Biochemist: The target is the beta-hydroxyacyl-(acyl-carrier-protein) dehydratase FabA/FabZ from Planctomycetota.

Target sequence: MRWFWIDRFIEFERGRRAVALKCVSMAEEQIDDYCPGNPFMPHSLIIEGLAQTAGLLIGESGGFEARVVLAKVSKAVFHRMAMPGDQLRYTAALQSVSKDGAIANCTSHIGDQLQAEVDLMFAFLDDRFPSGPLFEPAEFVVLCHSFGMYDVGKTETGEPIQLPKFYQDAQTAALATYSEERPKSSVVVEPSATTAGASSSS

Starting nanobody: QVKLEESGGGLVQAGGSLRLSCAASGRTVFFNTNGWFRQTPGKERELVAAIKLIRGKTHYADSVKGRFTISRDNAKSTVYLQMNSLKPEDTAVYYCAAKGGGDESYYWGPGTQVTVSS

Modelled complex:
Amino acid sequence: MRWFWIDRFIEFERGRRAVALKCVSMAEEQIDDYCPGNPFMPHSLIIEGLAQTAGLLIGESGGFEARVVLAKVSKAVFHRMAMPGDQLRYTAALQSVSKDGAIANCTSHIGDQLQAEVDLMFAFLDDRFPSGPLFEPAEFVVLCHSFGMYDVGKTETGEPIQLPKFYQDAQTAALATYSEERPKSSVVVEPSATTAGASSSS
Amino acid sequence: QVKLEESGGGLVQAGGSLRLSCAASGRTVFFNTNGWFRQTPGKERELVAAIKLIRGKTHYADSVKGRFTISRDNAKSTVYLQMNSLKPEDTAVYYCAAKGGGDESYYWGPGTQVTVSS
Repeated sequence: MRWFWIDRFIEFERGRRAVALKCVSMAEEQIDDYCPGNPFMPHSLIIEGLAQTAGLLIGESGGFEARVVLAKVSKAVFHRMAMPGDQLRYTAALQSVSKDGAIANCTSHIGDQLQAEVDLMFAFLDDRFPSGPLFEPAEFVVLCHSFGMYDVGKTETGEPIQLPKFYQDAQTAALATYSEERPKSSVVVEPSATTAGASSSS
Repeated sequence: QVKLEESGGGLVQAGGSLRLSCAASGRTVFFNTNGWFRQTPGKERELVAAIKLIRGKTHYADSVKGRFTISRDNAKSTVYLQMNSLKPEDTAVYYCAAKGGGDESYYWGPGTQVTVSS
């Protein structure tokens, strides 16, 4: 099972902000965890979705040149519960960037109602790779593509963010393999390892 | 609609110091790479210093290493060039530059004159 707490991006502005959606479904396992018969989306997983939204924004804005990990939740205020049938709209905005990390100001809305306010601090890890290929650009591109970022993404100057050629070539090869009886391995996204905001620290 | 603006240029004696600033007008935007270039008449622009968004990695031209420092404001998308121990050969128009991730071309400011007299 993949560790995804956003469904797709609907807005993505490199170097500035991103907006993602998370639909809450009664079919999700986390809904029953605390109070059978009173289903709700746990606040910790809303923070996780916000961290994935902000982490991908920060990572893409820096060209995925270093691993971006969540270091601290410095503010978390929840105004209302999210329940099955709700659509959470996550907004992450870059507030500051330093040598060691970045701060994102985040909100969650249900319709026009403010649901949560969360400030996140991210750290940049060393150029050295402690756990192998999680820093490969291809893995980040697969995540961004899966979340629809390339359909809506804008560069710092307002031009569409382009899907990298190496991914286009891999996607073409995968589609050709899919139409044959001998499927080949494609990019594998592991359930416990997303690169969005260190929340995937397994 | 981002516009880069330099400030802090001027006339200074050899051995002196200047601090150049580059700010983006309009909304706050964090570029993947910010840099300073300089140009003398009849020559191509040359890179002086660059800084990356992620981890703040820096690069300097050999002619300015140890004398110039590029930095970024933690709370803003403002970039500085601290120029110490200035020499007459540092006289040039200095341009603030920025580019996004994956971009090949820089976005330029209008430039600011730095003149170092002996």

Structural biologist: All structures and effects on binding here are computational predictions, not measurements.

Biochemist: Numbering each chain sequentially, what happens with nanobody edits Phe30 to Tyr, Leu53 to Phe and Asp103 to Asn?

Structural biologist: Predicted binding is far weaker. Originally, Phe30 lies along target residues Leu94 through Val97, Leu53 touches target Ser61 and Val97, and Asp103 forms a salt bridge with target Arg14. The variant cannot be placed reliably, so crowding and lost charge pairing are only possible explanations.

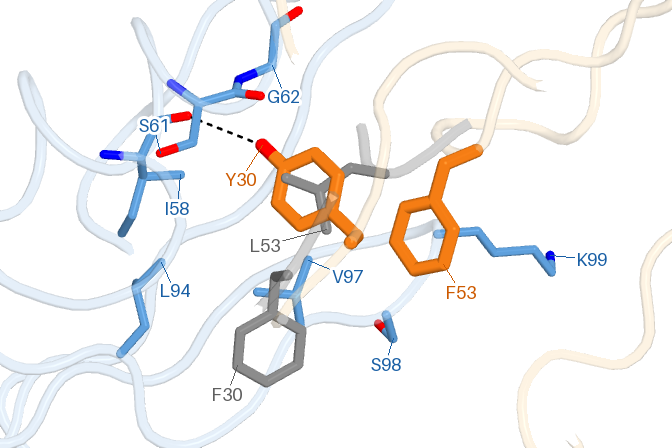
Phe30 to Tyr and Leu53 to Phe near target Ser61 and Val97, with old side chains gray, new ones orange and target residues blue. Throughout, dashed lines are the polar contacts of just the one model drawn; only those that persist from model to model count as bonds in the text.

Biochemist: What about Arg55 to Tyr, in CDR2?

Structural biologist: Predicted binding is about the same, so the starting design stays. Tyrosine loses the salt bridge to target Asp127 but adds packing against target Phe124 and a backbone hydrogen bond with Lys99, perhaps an even trade.

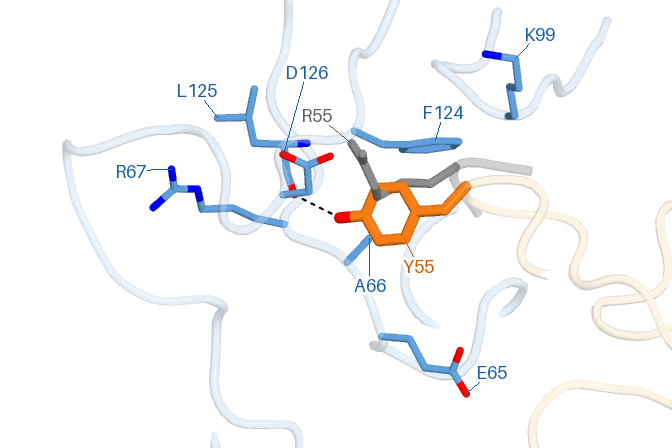
Arg55 to Tyr near target Lys99, Phe124 and Asp126.

Biochemist: And Val29 to Lys, in CDR1?

Structural biologist: It comes out ahead in the prediction and becomes the running best. Valine touches target Glu156, whereas lysine finds no steady partner. The gain may be indirect: the binder's Val2 and Thr28 now meet Glu156, and Thr28 replaces Phe30 in hydrogen bonding to target Gly15.

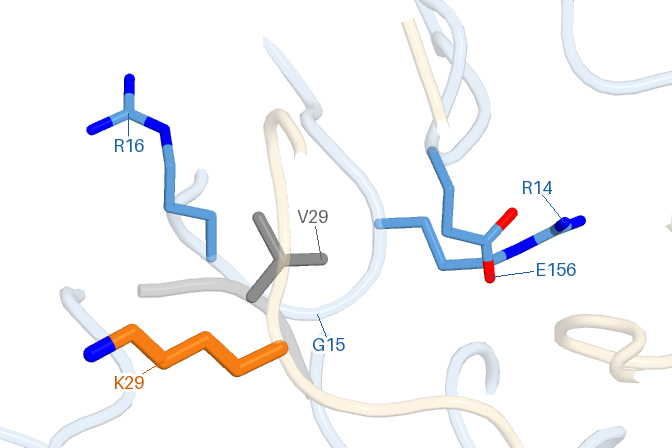
Val29 to Lys near target Gly15 and Glu156.

Biochemist: How does Arg55 to Gly fare?

Structural biologist: This variant is predicted to bind more tightly, and the edit is kept. In the running best, arginine pairs with target Asp126 and bonds to the backbone of Lys99; glycine only grazes that region. The contacts don't explain the gain, though glycine may let the loop turn more easily.

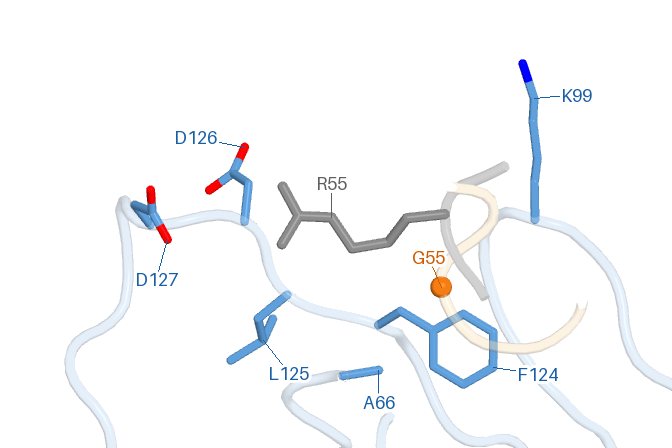
Arg55 to Gly near target Lys99 and Asp126.

Biochemist: What does Leu53 to Val do?

Structural biologist: Predicted binding hardly changes, and leucine stays. Both side chains rest against target Val97, suggesting that the shorter one suffices.

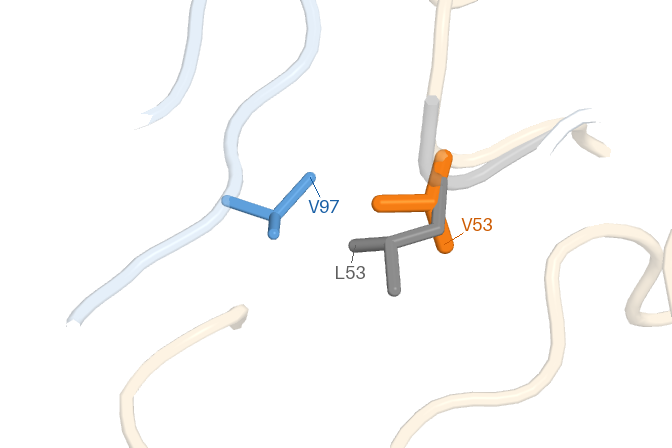
Leu53 to Val beside target Val97.

Biochemist: Suppose Leu53 to Val comes with Asn32 to Phe and Lys57 to Arg?

Structural biologist: That combination comes out behind in the prediction. Phe32 extends asparagine's contact with target Gly62 to Ser61 and Val97, Val53 still meets Val97, and Arg57 just brushes target Arg128. The binder also shifts position, and no single edit can be blamed.

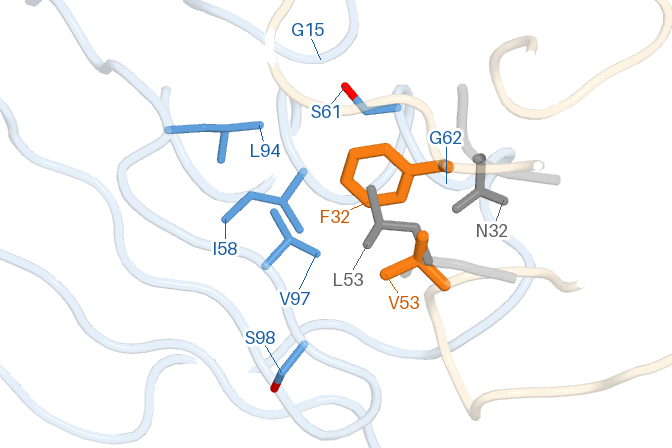
Asn32 to Phe and Leu53 to Val near target Ser61, Gly62 and Val97.

Biochemist: And Ile54 to Val with Gly101 to Tyr?

Structural biologist: Predicted binding is much weaker, with no dependable placement. In the running best, Ile54 nestles among target Ile58, Ser61, Gly62 and Phe124, while Gly101's backbone bonds to target Arg14. Trimming the former might loosen hydrophobic packing, and enlarging the latter might obstruct CDR3.

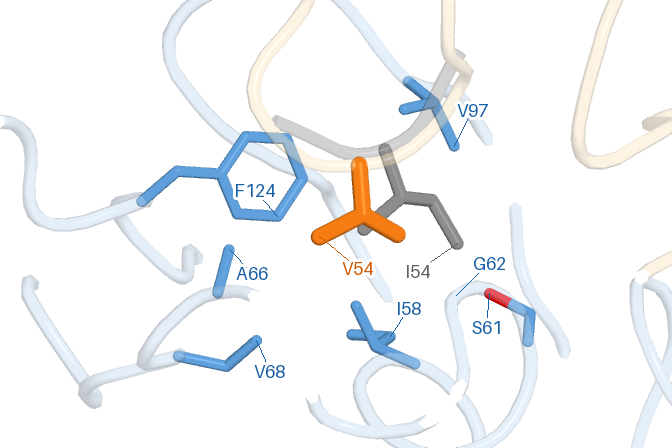
Ile54 to Val near target Ile58, Ser61 and Phe124.

Biochemist: What about Asp103 to Ser alone?

Structural biologist: The variant is predicted to bind more weakly. Serine loses the salt bridge to target Arg14 and makes no lasting contact. That attraction apparently outweighs any repulsion between aspartate and the target's nearby Glu156.

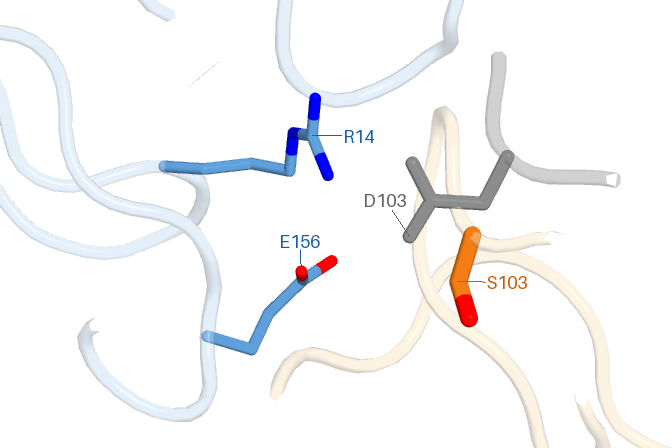
Asp103 to Ser near target Arg14 and Glu156.

Biochemist: And Asp103 to Ser alongside Asn32 to Phe and Gly100 to Ser?

Structural biologist: Predicted binding is again weaker than for the running best. The binder shifts, Phe32 broadens its packing, and Ser100 touches target Arg14 and hydrogen bonds to Glu156. These additions may not make up for the missing salt bridge.

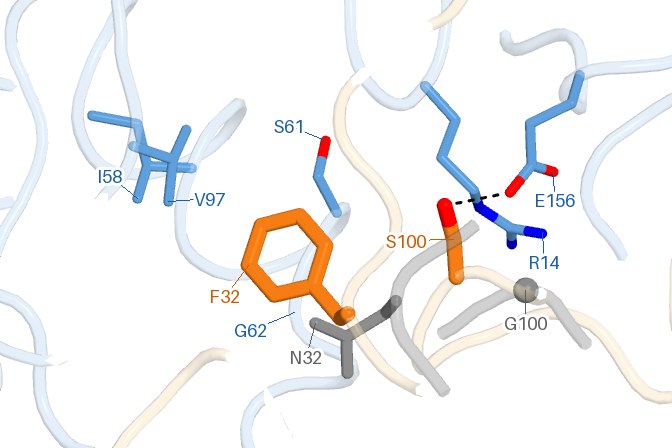
Asn32 to Phe and Gly100 to Ser near target Arg14, Val97 and Glu156.

Biochemist: How about Gly56 to Ser with Tyr107 to Arg?

Structural biologist: They come out about level in the prediction, and neither is kept. Ser56 gains a hydrogen bond to the backbone of target Lys99, while Arg107 gives up most of tyrosine's contact with target Thr157. The effects may cancel.

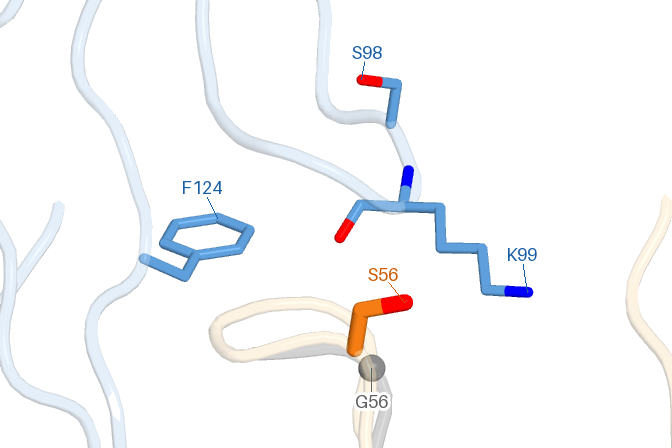
Gly56 to Ser near target Lys99.

Biochemist: What happens with Lys29 to Val and Leu53 to Val?

Structural biologist: Predicted binding is stronger, making this the running best. The restored Val29 touches target Leu94 and forms a backbone hydrogen bond with Gly15. Val53 keeps target Val97, adds Ser98 and bonds to Lys99's backbone. Neither valine is favored alone in the earlier comparisons, so their value seems to depend on the surrounding sequence.

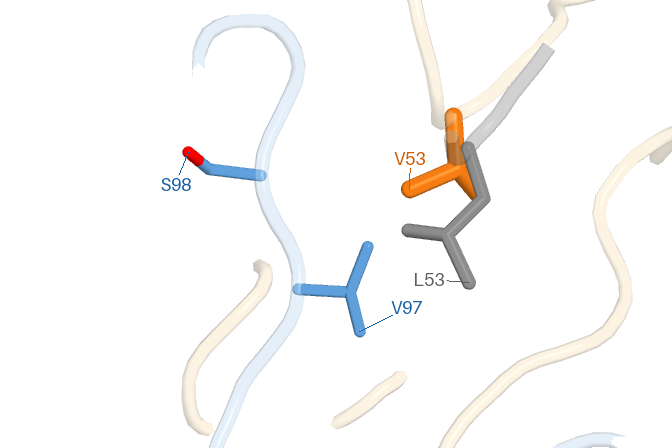
Leu53 to Val beside target Val97 and Ser98.

Biochemist: And Phe30 to Val, Asn32 to Phe and Asp103 to Ser?

Structural biologist: This variant falls far behind in the prediction. Val30 retains target Leu94 and Val97 but loses Ser61, the salt bridge to target Arg14 disappears, and the binder moves. Phe32's wider packing apparently cannot offset losing both an aromatic ring and a charge pair.

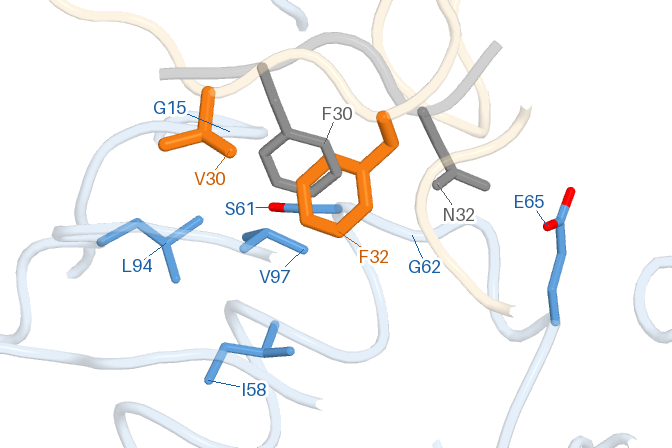
Phe30 to Val and Asn32 to Phe near target Ser61, Leu94 and Val97.

Biochemist: What about Phe30 to Met, Gly55 to Glu and Gly102 to Arg?

Structural biologist: Predicted binding is far weaker, and no reliable arrangement emerges. Beforehand, Phe30 sits against target Leu94 and Val97, Gly55 bonds to target Lys99's backbone, and Gly102 skims target Gly63. Losing the ring or putting bulky, charged residues into those loops could be responsible.

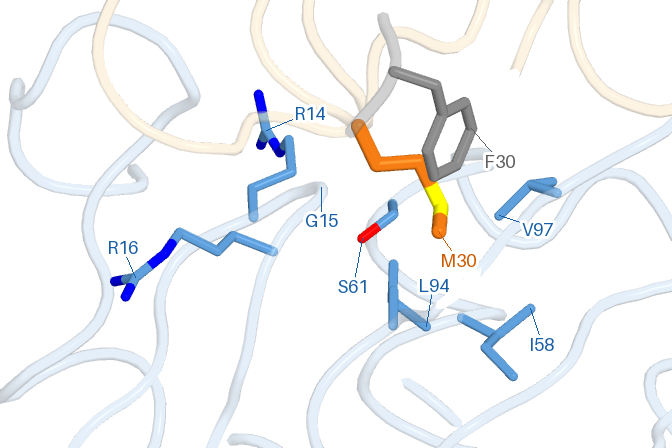
Phe30 to Met, overlaid on the earlier design's pose, near target Leu94 and Val97.

Biochemist: What does Ser105 to Glu do?

Structural biologist: It leaves predicted binding essentially unchanged and is not kept. Neither residue at this CDR3 position steadily contacts the target.

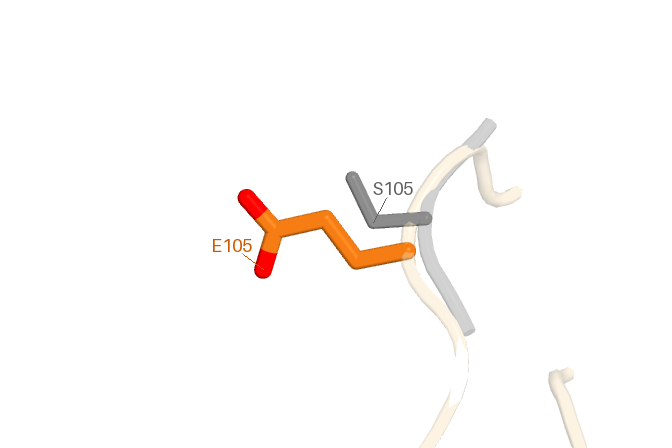
Ser105 to Glu, with no target residue close enough to draw.

Biochemist: And Thr28 to Ser, Phe30 to Val and Gly100 to Ser?

Structural biologist: The variant is predicted to bind much more weakly. In the running best, Thr28 contacts target Gly15 and Glu156, and Gly100 lightly touches target Arg14 and Glu156. Removing Phe30's ring is again a suspect, but the new placement is too uncertain to interpret.

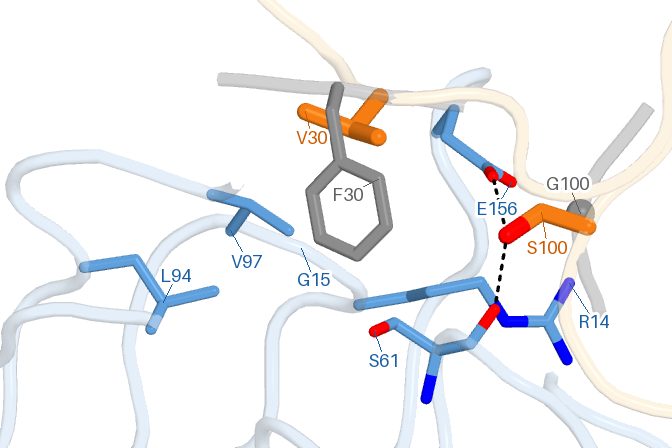
Phe30 to Val and Gly100 to Ser near target Arg14, Leu94 and Val97.

Biochemist: How do Asn32 to Phe, Ser105 to Glu and Tyr107 to Val fare?

Structural biologist: Together they come out ahead in the prediction and give a new running best. Phe32 trades a hydrogen bond to target Gly62 for packing across Ser61, Gly62 and Val97. Val107 still meets target Thr157, Glu105 has no steady partner, and the backbone bond with target Gly15 passes from the binder's Val29 to Phe30. Phe32 makes the same contacts in the losing variants, so context probably matters: here the binder holds its position.

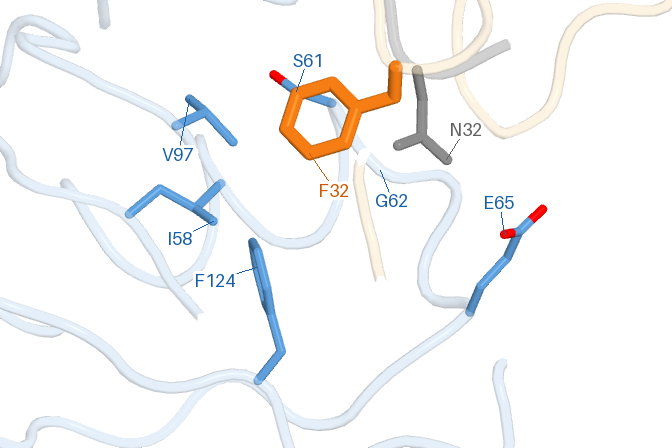
Asn32 to Phe near target Ser61, Gly62 and Val97.

Biochemist: What about Gly101 to Asn?

Structural biologist: Predicted binding is far weaker. Glycine's backbone hydrogen bond with target Ser61 is lost, and asparagine only brushes target Arg14, Gly63 and Glu156. The binder's Val29 and Val107 also lose contacts. A side chain here probably prevents CDR3 from approaching closely.

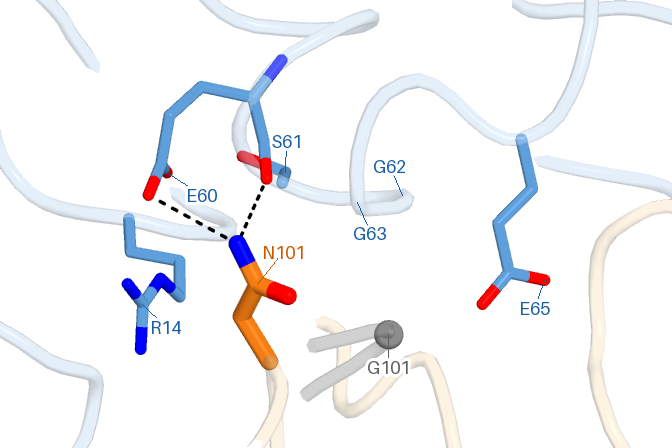
Gly101 to Asn near target Arg14, Ser61 and Gly63.

Biochemist: Which design is best overall?

Structural biologist: The one carrying Asn32 to Phe, Leu53 to Val, Arg55 to Gly, Ser105 to Glu and Tyr107 to Val. Its interface is confidently modelled, and it is predicted to bind far more tightly than the start.

Final sequence: QVKLEESGGGLVQAGGSLRLSCAASGRTVFFFTNGWFRQTPGKERELVAAIKVIGGKTHYADSVKGRFTISRDNAKSTVYLQMNSLKPEDTAVYYCAAKGGGDEEYVWGPGTQVTVSS

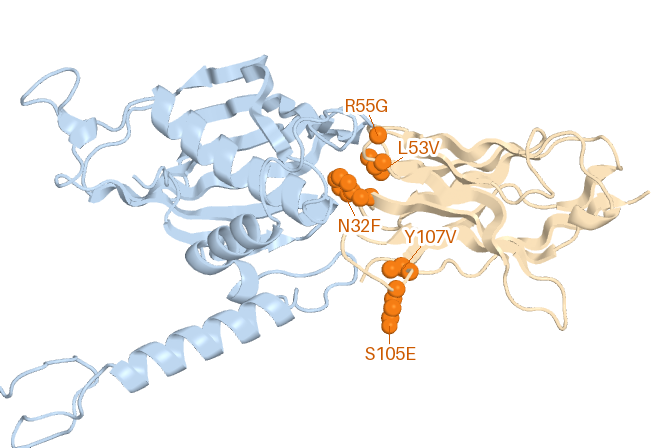
The final complex, with target pale blue, binder pale orange and side chains differing from the start as orange spheres.

Biochemist: What does this target want from a binder?

Structural biologist: The predictions favor hydrophobic packing around target Val97, supplied by Phe30, an aliphatic residue at 53 and, in a suitable context, Phe32, with Ile54 against target Phe124. They favor glycine at binder positions 55 and 101, whose backbones bond to target Lys99 and Ser61. The binder's Arg27 and Lys52 pair with target Glu13 and Glu65, though no edit tests them. Aspartate is preferred over serine at binder position 103, although its salt bridge is not among the final contacts.

The clearest thing to avoid is a side chain at binder position 101. Replacing Phe30 also looks risky: every variant doing so falls far behind in the prediction, though each carries other edits too.